# Designing an antibody Fv against an antibiotic biosynthesis monooxygenase

The target was an antibiotic biosynthesis monooxygenase from Rhodospirillaceae: MFVAMNRFKVLADQAPAFEAIWRGREGRLGRQPGFLSFHLLRGPAAEGHVLYVSHACWRTEADFEAWAHSEAFAAAHRNGGQTRALLSEGPQFEGFTVVLTEGEDGSA

The starting Fv: VH: EVQLVESGGGLVQPGGSLRLSCAASGYTFTTRYMNWVRQAPGKGLEWVGWISTSDGKPTYAADFKRRFTFSLDTSKSTAYLQMNSLRAEDTAVYYCAKHEYLGWGGVWAIAVWGQGTLVTVSS VL: DIQLTQSPSSLSASVGDRVTITCSASQDILLYLNWYQQKPGKAPKVLIYFADILLSGVPSRFSGSGSGTDFTLTISSLQPEDFATYYCQQDRSYTLTFGQGTKVEIK

Computed backbone of the complex, before any changes:
């Protein structure tokens, strides 16, 4: 399992606008091969910004890479400029290979 | 910090062989590909190929497939370029370079480059 | 293989000028085009990725645009440190290619 995260430093007065763009976005990941889950996380406020993280789980890194090179990805991310103006700096990507999983009842 | 250091360049006669090394160091993070890119004196950048760091599978640009071989030693974080049957036109600076995920949903570019190693093929 | 053709091959401009470099692809590459700057004796460095995204720390006078087959790198107000050769590069396919380069000289 591969977890893709993008960290966004959103200008503090733009946090509602940032969330509205994500809630209104077209094209859900749920039909992509290997997609498992997506969350937009709101982190702590800091001086002048609020941290957000997009958190996406994929069955394999190859499934994520195939999505990241797809027409659907390109179409969804052409409007990255709409969110760019809401950030104090560009997003930072972090990718992780899952080495341990544990469910709510202790099951994997 | 992530660094790439090429070594093994030098003077070699036509028809000879040479093996280049690319030692990677720094904080460990996921990368899918190590690239080899060359630049002849006064010329543009030419992609030689890449090797997948996850499964060791190489992809070569068509002109290099028969004479050049990529390999990895993952225990040493080192990529290798074996060059055989060298010709005068293979004279170039050879870079190793890696993709990094740069943001915006995980798009990437060849963002980390070594300083290159010069290969001179001359009589 | 996807061929990338840059225009012009070289140009001269004055400090403060707007400089435009184009890159044409032989096939549709969507947004999978990157721009690199290379100064003499140095390794290339990425300026712009995914057609129009500026790498952190790159001056805002640099911008990219385009999609599909036609792409543009713009320097809005040329500075003396922008004297360099610029390359476009695609990674839409598993066989990567570079444009032939555009040398920018300061008058």

Every structure and binding outcome here was computed, not measured. Numbering is sequential along each chain; H: and L: mark heavy- and light-chain residues, and target residues have no prefix.

## The heavy-chain loops

The predicted verdict on the first candidate, H:R32M+H:Y101S+L:D52W, was greatly reduced binding. H:R32 had formed a salt bridge with E65, while H:Y101 had hydrogen-bonded to E61 and rested against F64 and F93. L:D52 had no stable contact. No reliable complex emerged, so the mutations could not be judged separately, and the starting design remained the incumbent.

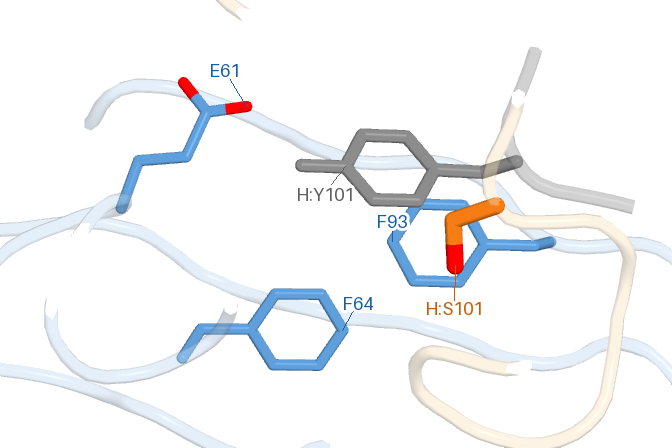
H:Y101S near E61, F64 and F93, with the old side chain gray, the new one orange and target residues blue. Each close-up shows one of several predicted models, with close polar atoms joined by dashes; the text follows the consensus of the predictions, so the two can differ.

With H:G105W+H:G106D, the target was expected to be held far more weakly. The H:G105 backbone had hydrogen-bonded to N6, and H:G106 had grazed N6, F64, A68 and F93. The variant could not be placed reliably, perhaps because this stretch of CDR-H3 had no room for bulk or charge.

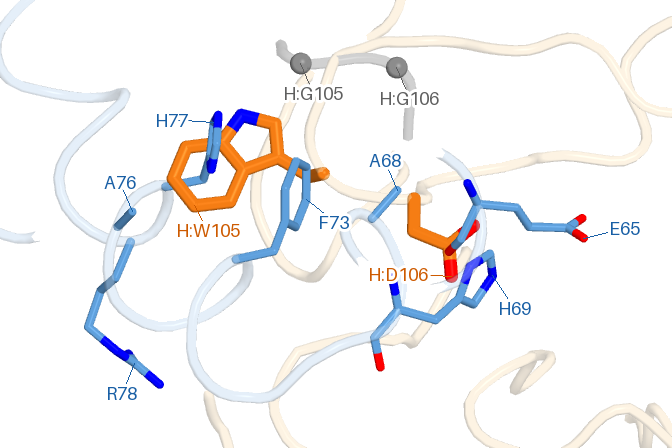
H:G105W+H:G106D overlaid on the earlier pose, near A68, H69, F73 and H77.

Predicted affinity after H:R32S stood far below the incumbent's. Serine lacked the reach and charge to replace arginine's contact with E61 and salt bridge to E65. This mutation alone left no dependable pose, suggesting that the arginine was an anchor.

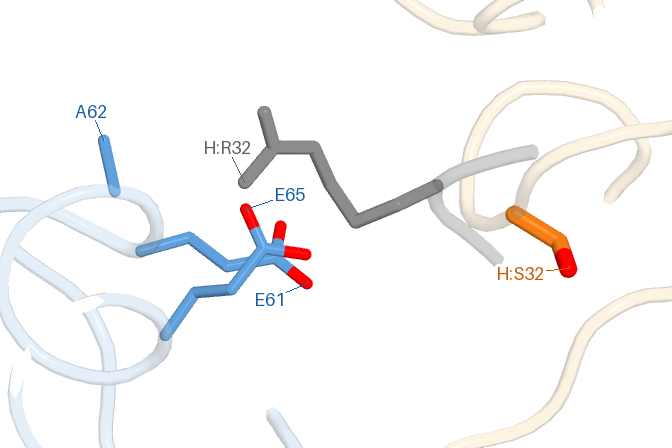
H:R32S overlaid on the earlier pose, beside E61, A62 and E65.

## The surface around F73

Carrying L:F50Y, the binder was predicted to attach far less firmly. The phenylalanine in CDR-L2 had lain against F73, A74 and H77, whereas the tyrosine gave no trustworthy complex. Its added hydroxyl may have been hard to accommodate against that largely nonpolar patch.

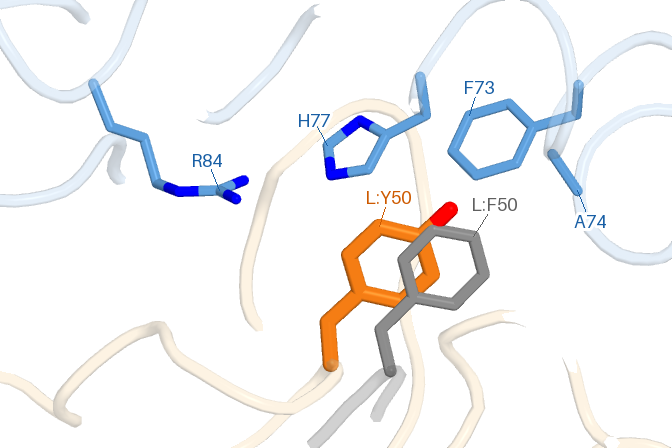
L:F50Y with F73, A74, H77 and R84.

H:V107A+L:Y32F rendered the binder more potent in the prediction and became the incumbent. In CDR-L1, L:F32 gave up the tyrosine's hydrogen bonds to the A68 and S70 backbone, kept its contacts with A68 and H69, and reached F73 and A74. H:A107 only brushed F73, which valine had pressed against, while H:W104 gained F8. The smaller side chain may have let the ring settle onto the helix, though neither mutation was tested alone.

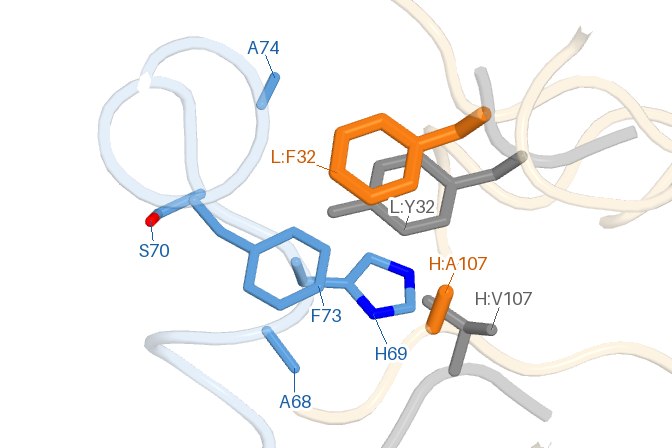
L:Y32F+H:V107A with A68, H69, S70, F73 and A74.

The H:W108N+L:F50N variant probably bound worse, going by the model. H:W108 had lain against E65 and H69, but its replacement made no lasting contact. L:N50 lost A74 and H77 and scarcely reached F73. H:Y101 gained hydrogen bonds to E61 and E65, which apparently did not offset losing both aromatic side chains.

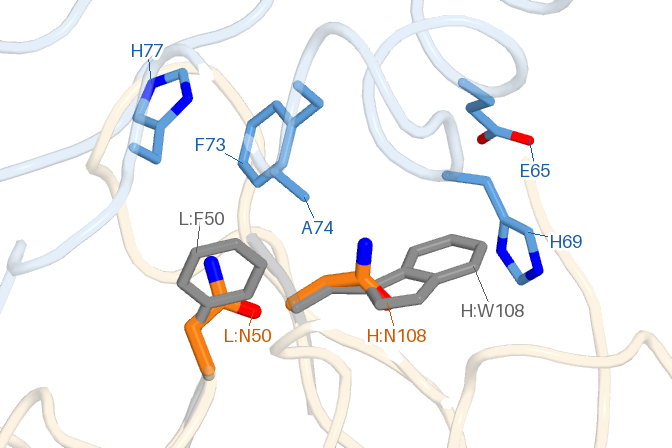
L:F50N+H:W108N with E65, H69, F73, A74 and H77.

## The acidic patch at E61 and E65

The computed verdict on H:R32A was sharply reduced binding. Like serine, alanine could not pair with E65, and no credible pose was found. The improvement elsewhere had evidently not made this arginine dispensable.

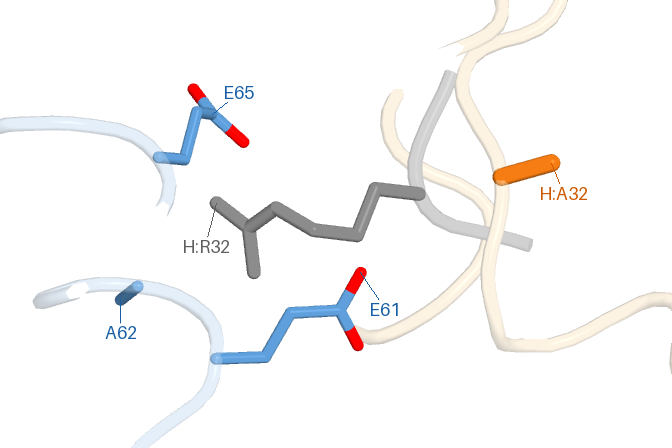
H:R32A overlaid on the earlier pose, beside E61, A62 and E65.

With H:R32G, the predicted hold on the target was much weaker. This time there was a pose, in which the glycine backbone hydrogen-bonded to E61. However, the E65 salt bridge was gone, and H:W104 lost N6 and F8. Every replacement at this position had removed the positive charge, the likeliest shared cause.

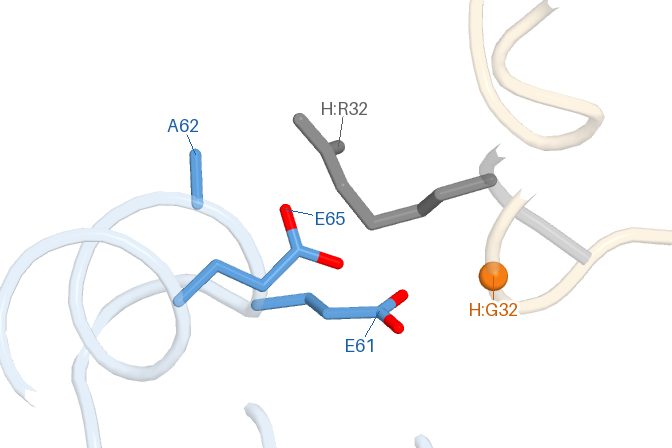
H:R32G beside E61, A62 and E65.

## The R84 edge and the light-chain loops

Modelled affinity after H:S52R+H:T53L+L:I53W stood above the incumbent's, and all three mutations were carried forward. Neither CDR-H2 position touched the target consistently, before or after. L:I53 had reached only G80, whereas the broad tryptophan ring also covered R84 and P91. Its neighbour L:D52 gained a salt bridge to R84, and H:G103 gained a backbone hydrogen bond to N6 as H:W104 lost its own. The contacts pointed to the tryptophan, but this candidate did not isolate it.

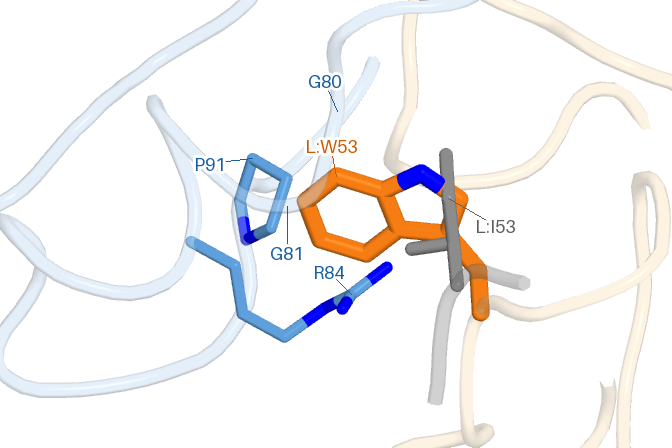
L:I53W with G80, G81, R84 and P91.

Carrying L:F32Y+L:W53I+L:T95P, the binder was expected to attach much less firmly. L:Y32 recovered a hydrogen bond to the A68 backbone but lost F73, and L:I53 fell out of contact. L:95 touched the target as neither threonine nor proline. Undoing two adopted mutations thus gave up nonpolar contact at both sites, although the proline might also have distorted CDR-L3.

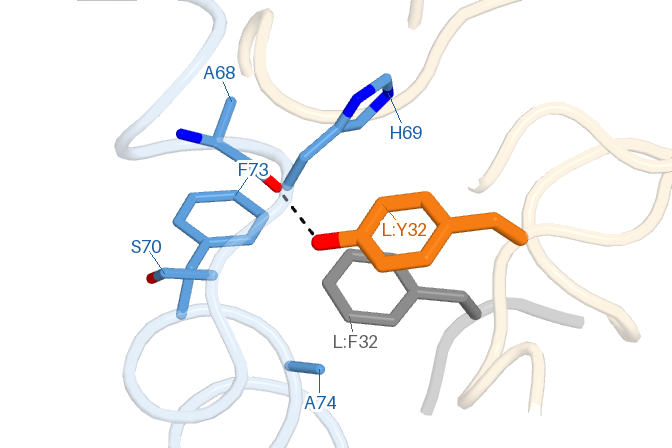
L:F32Y with A68, H69, S70, F73 and A74.

L:S93Y+L:Y94N made the binder far less potent in the model. L:Y94 had both leaned on H69 and hydrogen-bonded to it, while L:S93 had just skimmed it. Neither replacement engaged the target, so moving the tyrosine one place along CDR-L3 did not preserve its role.

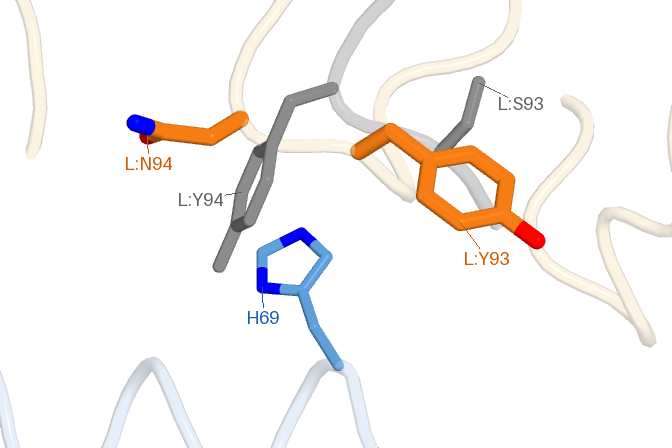
L:Y94N+L:S93Y beside H69.

The L:W53F+L:Y94D variant probably bound far worse, by the prediction. The smaller ring kept R84 but lost G80 and P91, and the L:D52 salt bridge disappeared. Aspartate at L:94, like asparagine, failed to engage H69, suggesting that short polar side chains could not reach it.

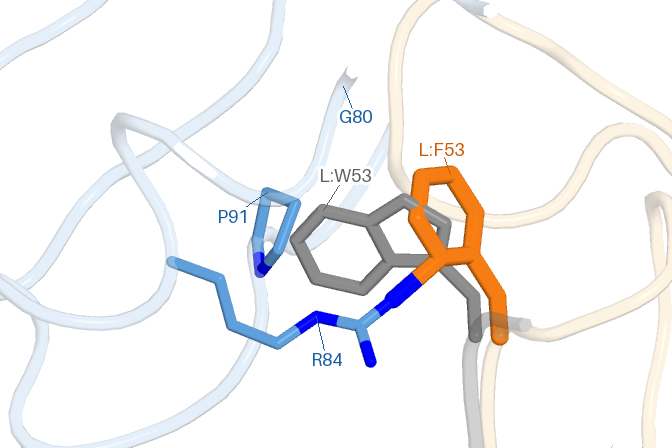
L:W53F with G80, R84 and P91.

## CDR-H3 and its flanking aromatics

The modelled verdict on H:Y33S+H:G103I was reduced binding. Serine lost the tyrosine's hydrogen bond and close contact with E65. H:I103 touched P91 but lacked the glycine's backbone bond to N6, and H:W104 lost F8, H77 and T83. A new salt bridge from H:R52 to E65 was apparently too little compensation.

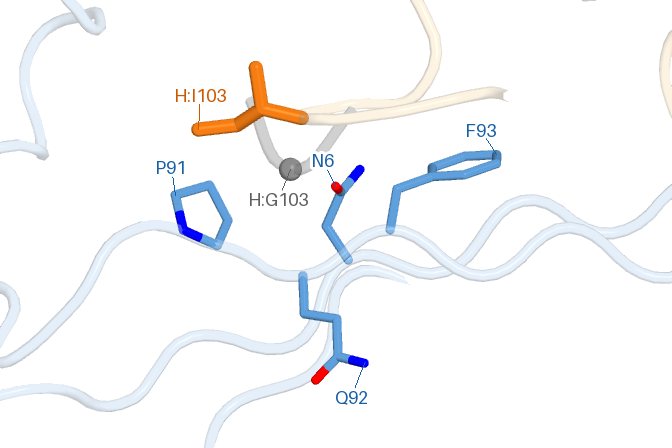
H:G103I with N6, P91, Q92 and F93.

With H:Y33R+L:F32Y+L:W53F, the target was predicted to be held far more weakly. H:R33 replaced the tyrosine's contacts with a salt bridge to E65. L:Y32 bonded to the A68 and S70 backbone but lost A74, and L:F53 retained only G80. The new polar bonds seemed not to repay the lost surface contact, though the blame could not be divided.

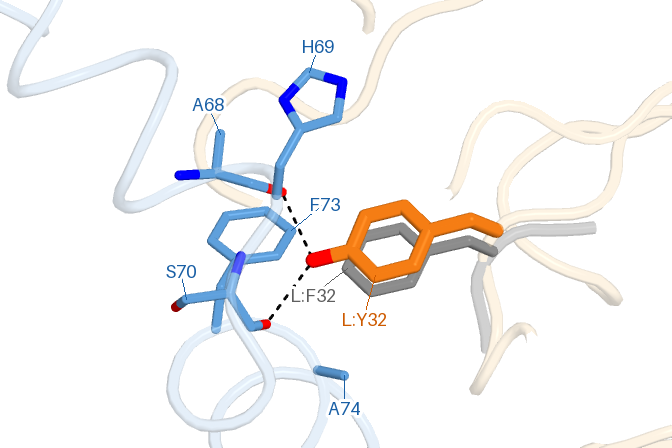
L:F32Y with A68, H69, S70, F73 and A74.

Computed affinity after H:L102S+L:F32V fell well below the incumbent's. H:102 was marginal to F93 as either leucine or serine. Valine, however, kept only H69 from the ring's footprint across A68 to A74, and L:F50 lost H77. Hydrophobicity alone seemed insufficient at L:32 without a ring's breadth.

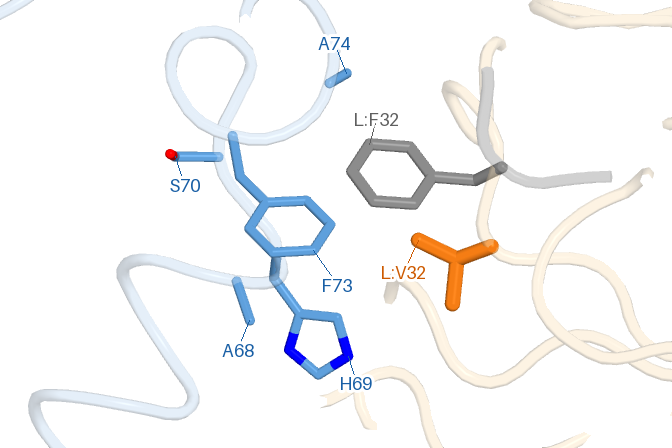
L:F32V with A68, H69, S70, F73 and A74.

Carrying only L:W53F, the binder was modelled to attach less firmly. Phenylalanine kept G80 but lost R84 and P91, and the H:G103 bond to N6 also went. This isolated the value of tryptophan, probably its wider span. It also implied that the companion mutations had deepened the losses in the earlier L:W53F candidates.

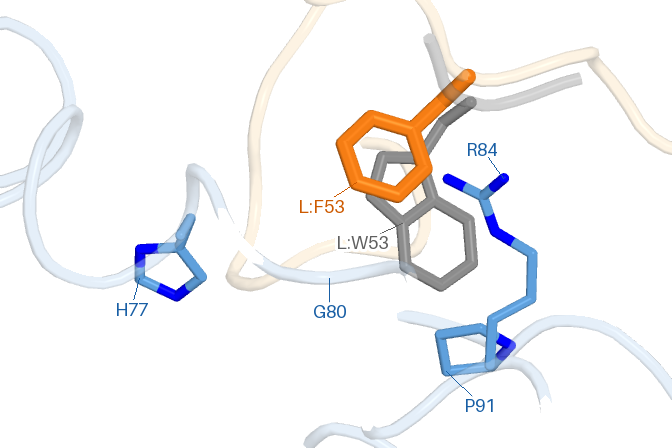
L:W53F with H77, G80, R84 and P91.

H:G103H+L:D52W left the binder far less potent by prediction. Histidine, like isoleucine, traded the N6 backbone bond for contact with P91. H:G105 lost its N6 bond too, although H:W104 regained one. L:W52 touched N79 but gave up aspartate's salt bridge and backbone bond to R84. Added bulk seemed a poor substitute for these specific pairings.

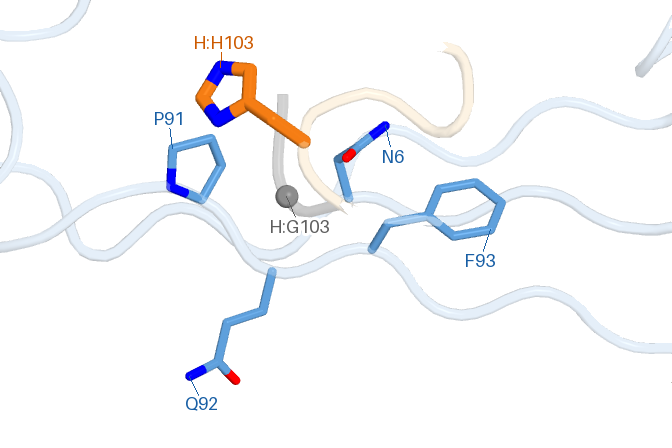
H:G103H with N6, P91, Q92 and F93.

The H:W108T variant probably bound better, according to the model, and was adopted. Tryptophan had by then rested only against E65, and threonine merely grazed H69, so the contacts did not explain the gain. The result did suggest that the earlier H:W108N+L:F50N loss owed more to L:F50N, although asparagine and threonine need not behave alike.

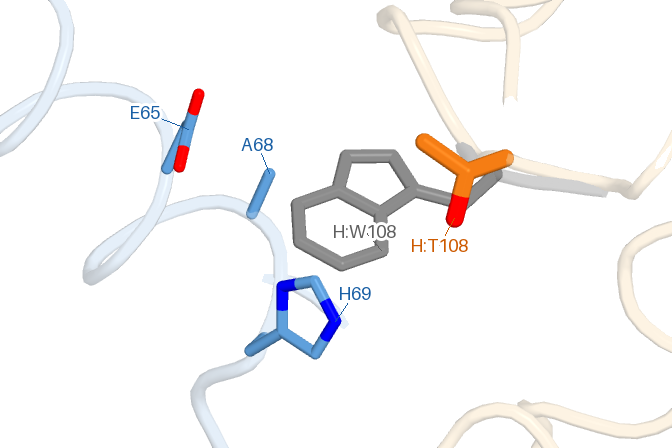
H:W108T with E65, A68 and H69.

## The whole interface

That candidate was the best overall, with a confidently modelled interface and far better predicted binding than the start. It carried H:S52R+H:T53L+H:V107A+H:W108T+L:Y32F+L:I53W.

Its sequences: VH: EVQLVESGGGLVQPGGSLRLSCAASGYTFTTRYMNWVRQAPGKGLEWVGWIRLSDGKPTYAADFKRRFTFSLDTSKSTAYLQMNSLRAEDTAVYYCAKHEYLGWGGATAIAVWGQGTLVTVSS VL: DIQLTQSPSSLSASVGDRVTITCSASQDILLFLNWYQQKPGKAPKVLIYFADWLLSGVPSRFSGSGSGTDFTLTISSLQPEDFATYYCQQDRSYTLTFGQGTKVEIK

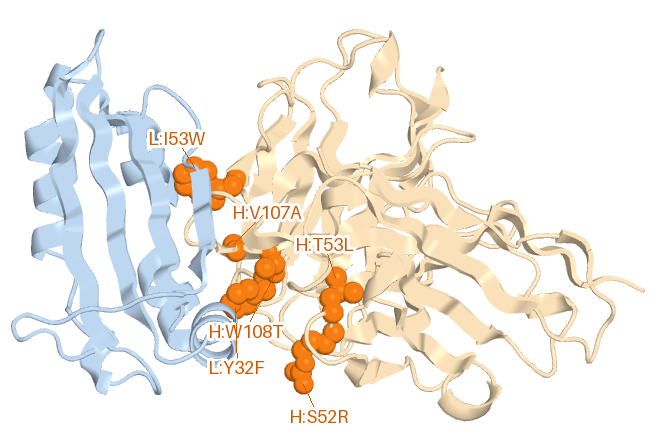
The final complex, with the target pale blue, the binder pale orange and side chains that differ from the start as orange spheres.

At the acidic patch, the predictions favored arginine at H:32 to pair with E65, supported by tyrosines at H:33 and H:101. In CDR-H3 they favored glycines at H:103 and H:105, whose backbones bonded to N6, flanking H:W104 as it met F8, H77, G80, T83 and P91. H:107 and H:108 could be small.

Across the A68 to H77 surface, they favored phenylalanine at both L:32 and L:50, with L:Y94 against H69. At the R84 edge, they favored tryptophan at L:53 beside an acidic L:D52. Single mutations supported H:R32, L:F50, L:W53 and H:T108; the other preferences rested on combined mutations and contacts.

The changes to avoid, by these predictions, were removing the H:32 charge, crowding the CDR-H3 glycines, adding hydroxyls to the rings at L:32 and L:50, and shrinking the light chain's contacting aromatics.